# Nanobody substitutions against a Staphylothermus ArsR family regulator

The target is an ArsR family transcriptional regulator from Staphylothermus.

Target sequence: MDIRRVLESENDPDKLLGDILRVLAMYRKLWVSEIISEIASLRKTLGEEEVGEEQVREALYKLMNENIVVGDRRTRTTFRGSVEEYLVELNITSDLANLINRDERLRKYLTEKYEALKQLSEK

Starting nanobody, numbered sequentially rather than by an antibody scheme: DVQLVESGGGLVQPGGSLRLSCAASESDFGGGLAAWYRQGPGEQRELVAVIAFAGITAYADSVKGRFTISRDNAKNMVYLLMSNLRPEDTAVYYCNRLHEDPWGQGTQVTVSS

Co-folded model of the target and the binder:
């Protein structure tokens, strides 16, 4: 997988692969359900159409199969009982960090998130 | 629950510099978005800077070009390098993982006019 091409893509499915990398670059590690939620937030914040949960799962499993992200399957306790879910971690290399640091789409999202968080901090 | 401890504040002349540090009581600070906030006398707390795990940053307009947020994920530390300080930068400074943690006591920065 060509990470530069993925991060530069303006169209799904490569854009979605890139967005998963962006989300994990912000937080390092997230449960799959959290990744799905953050992708929805990213697309909404940037004024873009929603992406289906199944599309996110498929893209995420592709990244795991290519060892771009590392999945650790764990049991979570929920109200309805135990559920198995992957805890997904981005292993940042120097090359990936350099690409992420100049990624305009992530900078735009971080800026919008900053403005939203600024509103919450005012009290 | 992670306890965050701010340090490095003090009294400084206008134009001076300070480096603030934020340490986590446990090893968990190495993940997630980290931020510095500040609260001046009689003011609401305001967001100053954020840094993502991978190092990408965002700043308040009032501090752009003067302040630098950074992190050392191996040491579980977040920093704020403040340069060219002005009297309006006088505040108590707090670090947080974007409302995920209880607020610490903060560290006082006073820039004498």
């Amino acid at each position: 997988m060509d990470i530069r091409r993925v991060l530069e893509s303006e169209n799904d499915p490569d854009k979605l692969l890139g967005d998963i990398l962006r989300v994990l670059a912000m937080y390092r590690k997230l449960w799959v359900s959290e990744i799905i939620s953050e992708i929805a937030s990213l697309r909404k914040t940037l004024g873009e159409e929603e992406v289906g949960e199944e599309q996110v799962r498929e893209a995420l499993y592709k990244l795991m199969n290519e060892n771009i992200v590392v999945g650790d399957r764990r049991t979570r306790t929920t109200f309805r009982g135990s559920v198995e879910e992957y805890l997904v971690e981005l292993n940042i290399t120097s090359d990936l960090a350099n690409l992420i640091n100049r990624d305009e789409r992530l900078r735009k999202y971080l800026t919008e998130k900053y403005e939203a968080l600024k509103q919450l901090s005012e009290k | 629950d992670v306890q965050l401890v701010e340090s490095g504040g003090g009294l400084v002349q206008p134009g001076g510099s300070l480096r603030l540090s934020c340490a986590a009581s446990e090893s968990d600070f190495g993940g997630g978005l980290a931020a510095w906030y500040r609260q001046g006398p009689g003011e609401q707390r305001e967001l100053v800077a954020v840094i993502a795990f991978a190092g990408i940053t965002a700043y308040a307009d009032s501090v752009k070009g003067r302040f630098t947020i950074s992190r050392d994920n191996a040491k579980n530390m977040v920093y704020l390098l403040m340069s060219n300080l002005r009297p309006e930068d006088t505040a108590v400074y707090y670090c947080n993982r974007l409302h995920e943690d209880p607020w610490g006591q903060g560290t006082q920065v006073t820039v004498s006019s």

All structures and binding effects here are computed, and confirming them would take experiments.

## CDR1 and CDR2 around target residues 25 to 28

The starting nanobody is the first baseline. G32I replaces a CDR1 glycine that only grazes target M26 and Y27. The substitution is predicted to diminish binding sharply. Isoleucine makes no closer contact with either residue, so the cost may lie in the loop itself, since glycine permits backbone angles that larger residues resist.

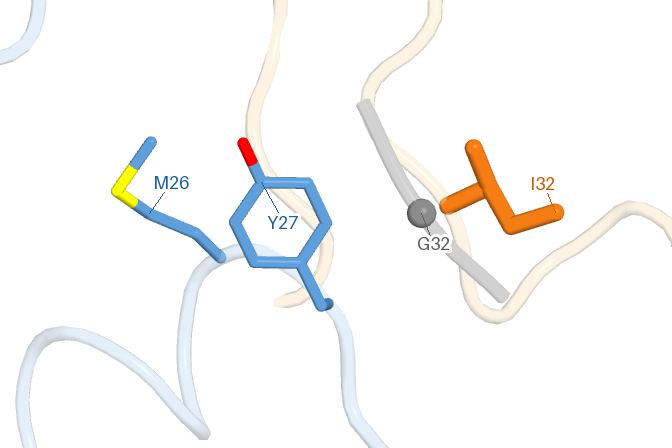
G32I beside target M26 and Y27, with the old side chain in gray, the new one in orange and target residues in blue. Only one of the repeated predictions is pictured each time, with dashes for its possible hydrogen bonds; the text counts only contacts that most of the models share.

F53V/I56V shrinks two CDR2 side chains. F53 forms backbone hydrogen bonds with target A25 and M26 and rests against R28, while I56 lies against L106, R107 and L110 and bonds through its backbone to N101. The modelled interface deteriorates badly. V53 keeps only the A25 bond, and V56 adds contact with I100 but lacks the N101 bond. Losing the aromatic ring is a plausible cause, although either substitution could be responsible.

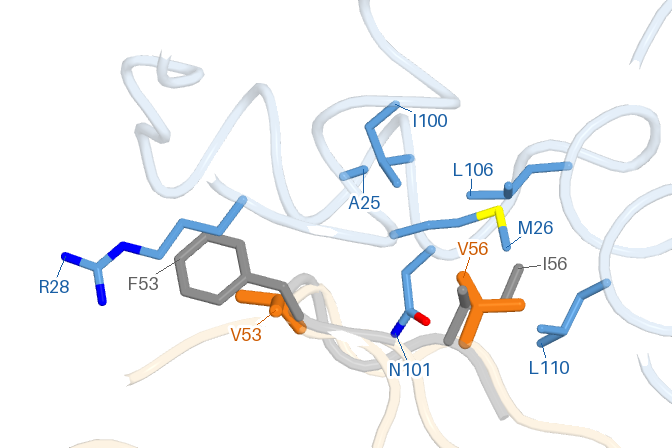
F53V/I56V with target A25, M26, R28, I100, N101, L106 and L110.

G31D/F53K puts charges in place of CDR1 G31, which brushes target Y27 and R28, and of the ring at F53. Predicted binding is greatly reduced. The nanobody cannot be placed reliably on the target, so there are no new contacts to interpret. A lysine near target R28 could be repelled, but that is conjecture.

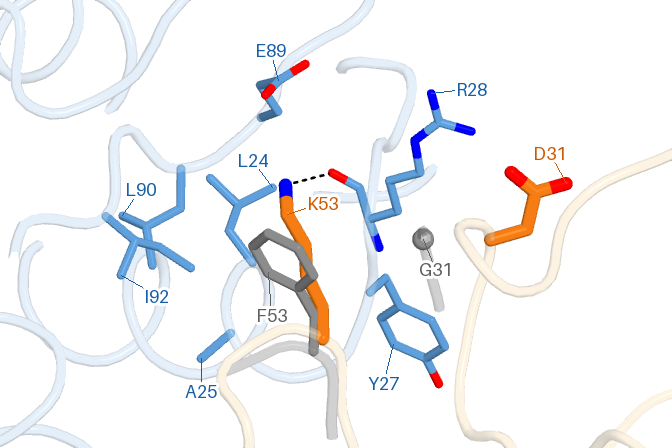
G31D/F53K with target residues including A25, Y27, R28 and I92.

A52L/I56E enlarges CDR2 A52, which touches target M26, and charges the position that faces L106, R107 and L110. Predicted binding is reduced. The nanobody settles in a different orientation, with L52 against target L120 and E56 in a salt bridge with R107. That ion pair apparently cannot make up for disturbing the original nonpolar fit.

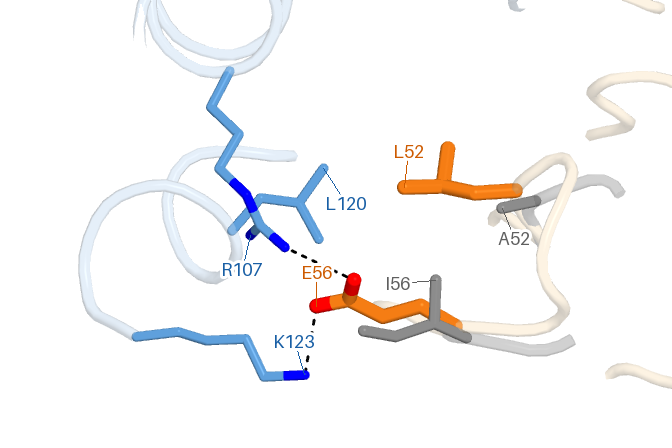
A52L/I56E with target R107, L120 and K123, the old binder laid onto the new pose.

L33Y changes a CDR1 leucine nestled against target M26, Y27 and K113. This variant is predicted to diminish binding. Tyrosine still meets M26 and Y27 but loses K113, suggesting that a flat, rigid ring fits between these two target helices less well than leucine. The starting nanobody remains the baseline.

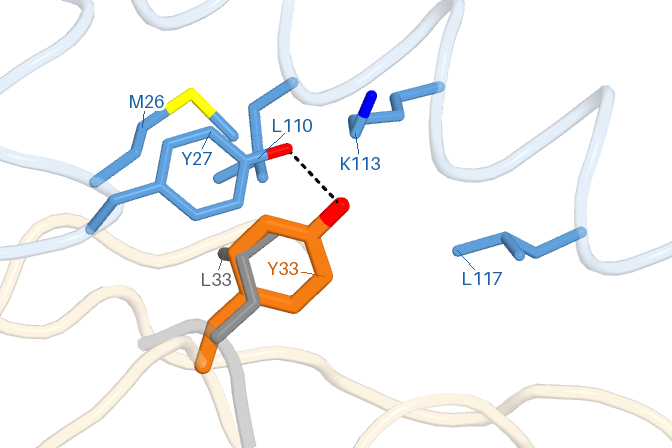
L33Y with target M26, Y27, L110, K113 and L117.

## CDR2 and its neighbors between the target helices

I56L alters only the branching of the side chain that lies against target L106, R107 and L110. Predicted binding is improved, and I56L enters the baseline. Leucine touches I100, N101, L106 and R107, while both it and binder A58 lose contact with L110. Valine also reached I100, so that contact alone is an unlikely explanation. Branching farther from the backbone may simply suit this mostly nonpolar patch.

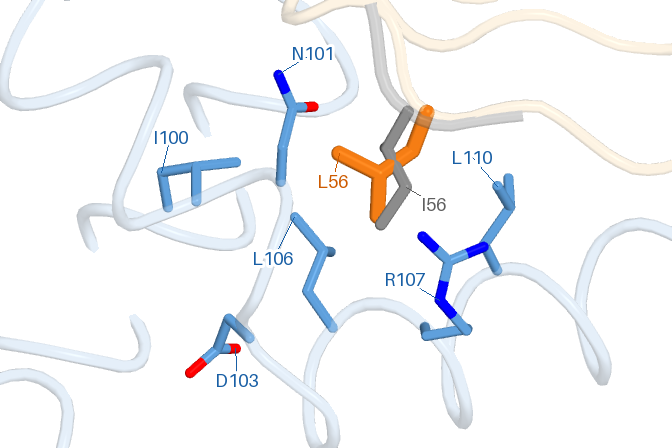
I56L with target I100, N101, D103, L106, R107 and L110.

Next comes F53L/T57S. In this baseline, F53 bonds to the target backbone at A25 and M26 and leans on R28 and I92, whereas T57 skims R107 and L110. The pair is predicted to diminish binding severely, and no dependable binding arrangement emerges. Because T57 contributes little contact, the missing ring is the likelier culprit, though it is not tested alone.

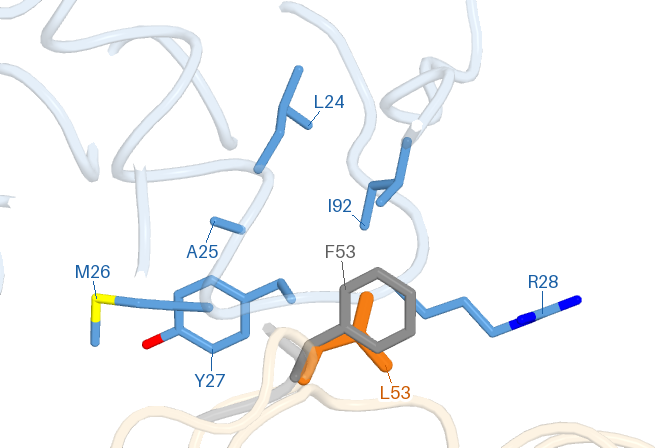
F53L with target L24, A25, M26, Y27, R28 and I92.

G31I/F53Y adds bulk at G31, which now has no consistent target contact, and a hydroxyl to the ring beside target R28 and I92. The modelled interface improves, and both substitutions are carried forward. Y53 preserves the backbone bonds and ring contacts and also presses against A25, while I31 just reaches R28. A slightly extended ring may fill the site better, but the credit belongs to the pair.

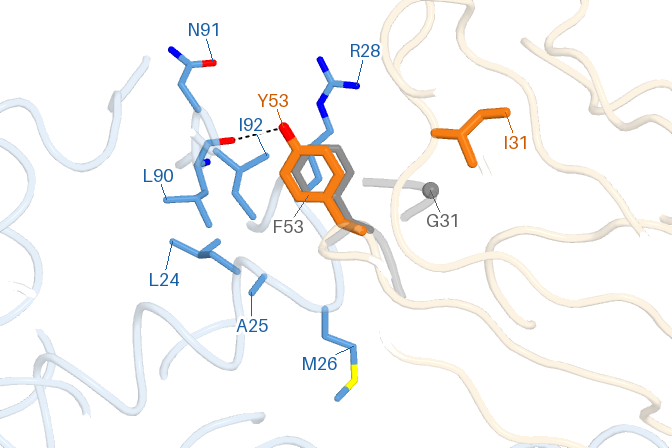
G31I/F53Y with target residues including A25, M26, R28 and I92.

A54T/L56V changes two CDR2 residues whose backbones both bond to target N101. A54 also touches and bonds to A25, and L56 sits among I100, L106 and R107. Predicted binding is reduced substantially. T54 adds a hydrogen bond to N101, while V56 trades I100 for L110, and binder Y53 loses its side-chain contact with A25. Valine may fill the leucine's space poorly, or threonine's hydroxyl may be costly to bury. An extra hydrogen bond is no guarantee of a gain.

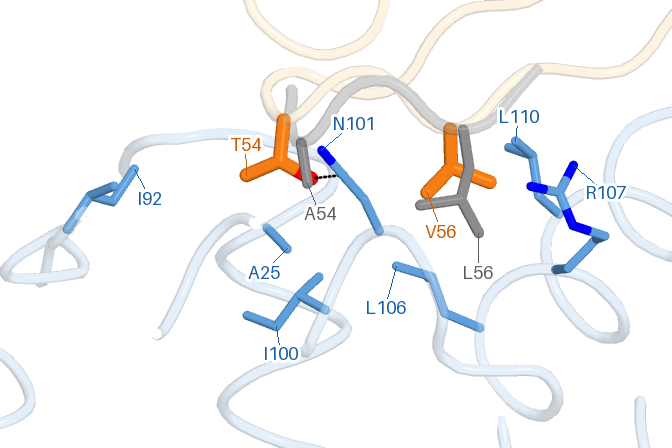
A54T/L56V with target residues including A25, I100, N101, L106 and L110.

A54V/A58V enlarges two CDR2 alanines, the first beside target A25 and N101 and the second against Y114. Together they are predicted to boost binding, and both join the baseline. V54 keeps its backbone bonds and now fits against N101, and V58 spans L110 and Y114. Elsewhere, binder F29 gains a hydrogen bond to target R28, and binder Q44 to target E122. Those bonds also appear in the preceding variant, so filling small gaps with nonpolar groups is the more persuasive explanation.

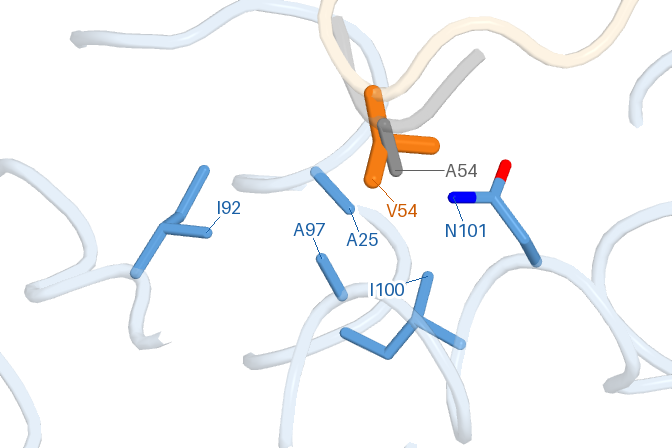
A54V with target A25, I92, A97, I100 and N101.

## CDR3 and CDR2 along the target's C-terminal helix

L98G removes a CDR3 side chain that rests on target L117. Predicted binding is improved, so the baseline takes on G98. Glycine makes only faint contact with L117, while binder A52 newly meets target L110. The contacts do not clearly explain the gain, but removing bulk or freeing the loop may let the nanobody seat better along the helix.

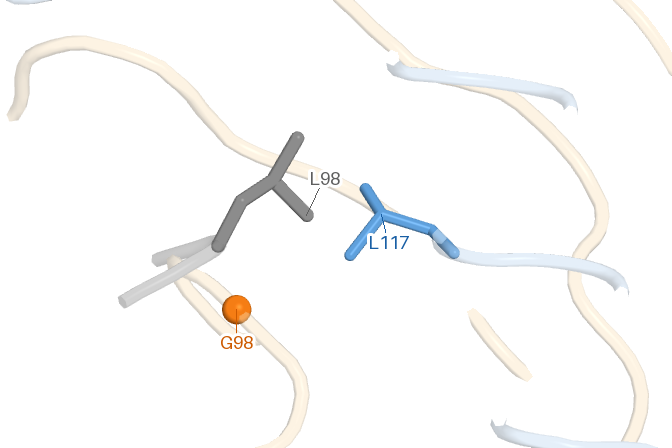
L98G beside target L117.

Y59D replaces a CDR2 tyrosine at the very edge of contact with target Y114. Predicted binding is essentially unchanged, and Y59 stays. Aspartate is just as peripheral. Binder V50 and H99 gain contact with target L110 and S121, respectively, while binder D28 loses a salt bridge with target R74 and binder F29 leaves target W31. These shifts may cancel or may matter little.

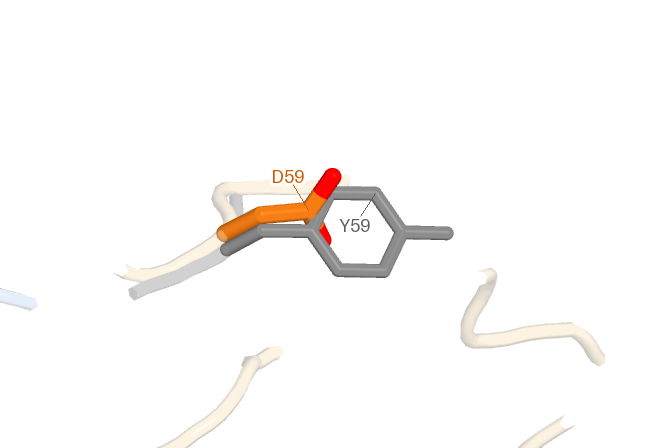
Y59D, with no target residue close enough to be drawn.

## CDR1 and CDR2 from the target's strands to Y114

I31R/Y53T replaces I31, which lightly touches target R28, and Y53, which lies against R28 and bonds to the backbone of A25 and M26. The modelled interface deteriorates markedly. R31 forms a salt bridge with target E34 and bonds to the K29 backbone, and T53 bonds to A25 and M26 while touching Y27 and R28. However, binder D28 loses target R74, and binder F29 loses target W31 and L87. The new polar contacts probably cannot repay the loss of the ring and the disturbance to CDR1.

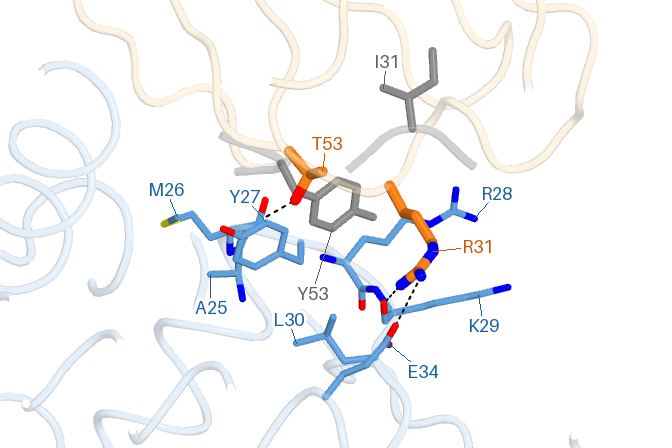
I31R/Y53T with target residues including A25, M26, R28, K29 and E34.

Y59E puts a longer acid at the position that skirts target Y114. Predicted binding holds level, and the baseline is retained. Glutamate hardly engages Y114. The CDR1 contacts with target R74 and W31 disappear, as does the backbone bond from binder A60 to Y114, while binder V50 gains L110. The side chain at 59 appears to matter little to this interface.

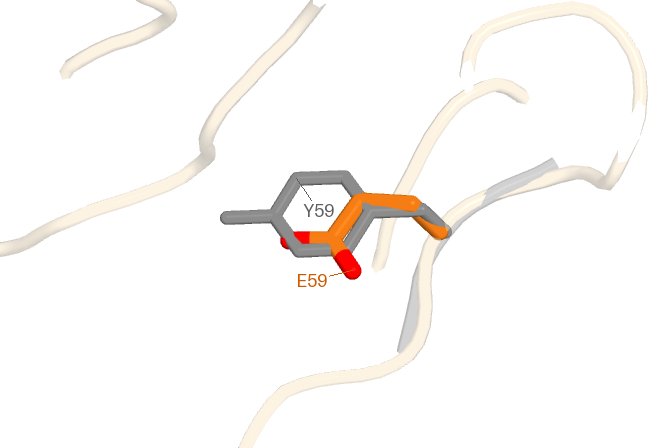
Y59E, with no target residue near enough to show.

D28E/T57V lengthens CDR1 D28, which pairs with target R74 and bonds through its backbone to K29, and removes the hydroxyl from T57, which grazes L110. Predicted binding is about the same, so neither is adopted. E28 keeps the salt bridge without the K29 bond, V57 remains marginal, and binder F29 moves from target W31 to K29. Preserving charge at one site and shape at the other probably limits the effect.

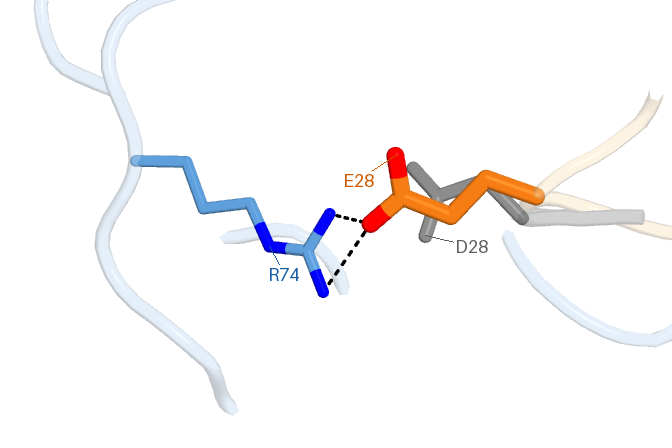
D28E beside target R74.

G32L replaces the CDR1 glycine, now in light contact with target M26, Y27 and R28. It is predicted to diminish binding and is set aside. Leucine does lie against Y27 and R28, but neighboring binder L33 loses its backbone bond with target M26 and its contact with K113, and binder F29 loses W31. As with isoleucine, a bulky side chain here seems to disturb the loop.

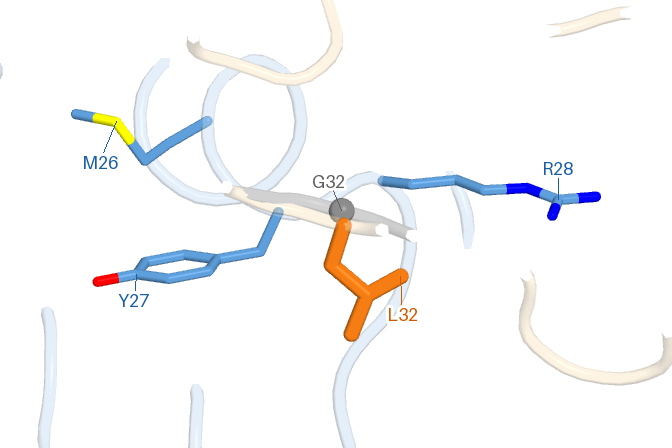
G32L with target M26, Y27 and R28.

D28E alone extends the acid that contacts target R74 and K29. Predicted binding is effectively unchanged, and D28 is kept. Glutamate retains both the salt bridge and the backbone bond, while binder F29 again exchanges target W31 for K29. The long, flexible arginine can presumably reach either acid.

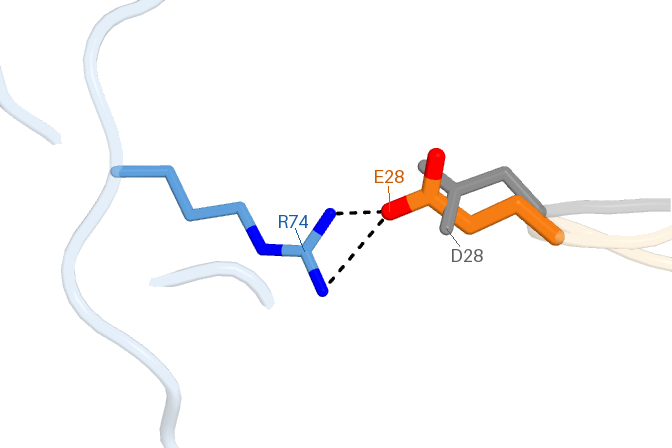
D28E with target R74.

## What the target wants from a binder

The best design carries G31I/F53Y/A54V/I56L/A58V/L98G. Its interface is modelled with confidence, and its predicted binding is greatly improved over the start.

Final sequence: DVQLVESGGGLVQPGGSLRLSCAASESDFGIGLAAWYRQGPGEQRELVAVIAYVGLTVYADSVKGRFTISRDNAKNMVYLLMSNLRPEDTAVYYCNRGHEDPWGQGTQVTVSS

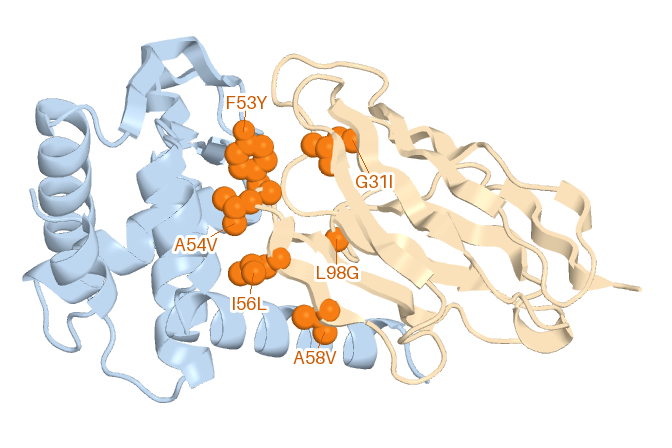
The final complex, with the target in pale blue, the binder in pale orange and side chains that differ from the start as orange spheres.

The predictions favor a CDR2 that bonds to the target backbone at A25 and M26 and surrounds those bonds with close-fitting, largely nonpolar side chains. Binder position 53 appears to need an aromatic ring against target R28: every variant without one fares much worse, though each also carries a second substitution. Leucine is favored at 56, beside target N101 and L106. Valines at 54 and 58 work as a pair, the first against A25, I100 and N101 and the second against L110 and Y114.

In CDR1, the models favor glycine at 32 and leucine at 33, which bridges target M26, Y27 and K113. Isoleucine is accommodated at 31, and either acid at 28 can pair with target R74. In CDR3, glycine is preferred to leucine at 98. Framework residues Y37, Q44, L47 and A60 cover the target's C-terminal stretch from Y114 to E122, but no substitution tests them.

The predictions argue against bulk at 32, tyrosine at 33, and giving up a ring or a snug nonpolar fit for a new salt bridge or hydrogen bond. Changes at the fringe, such as acids at 59, offer no computed benefit.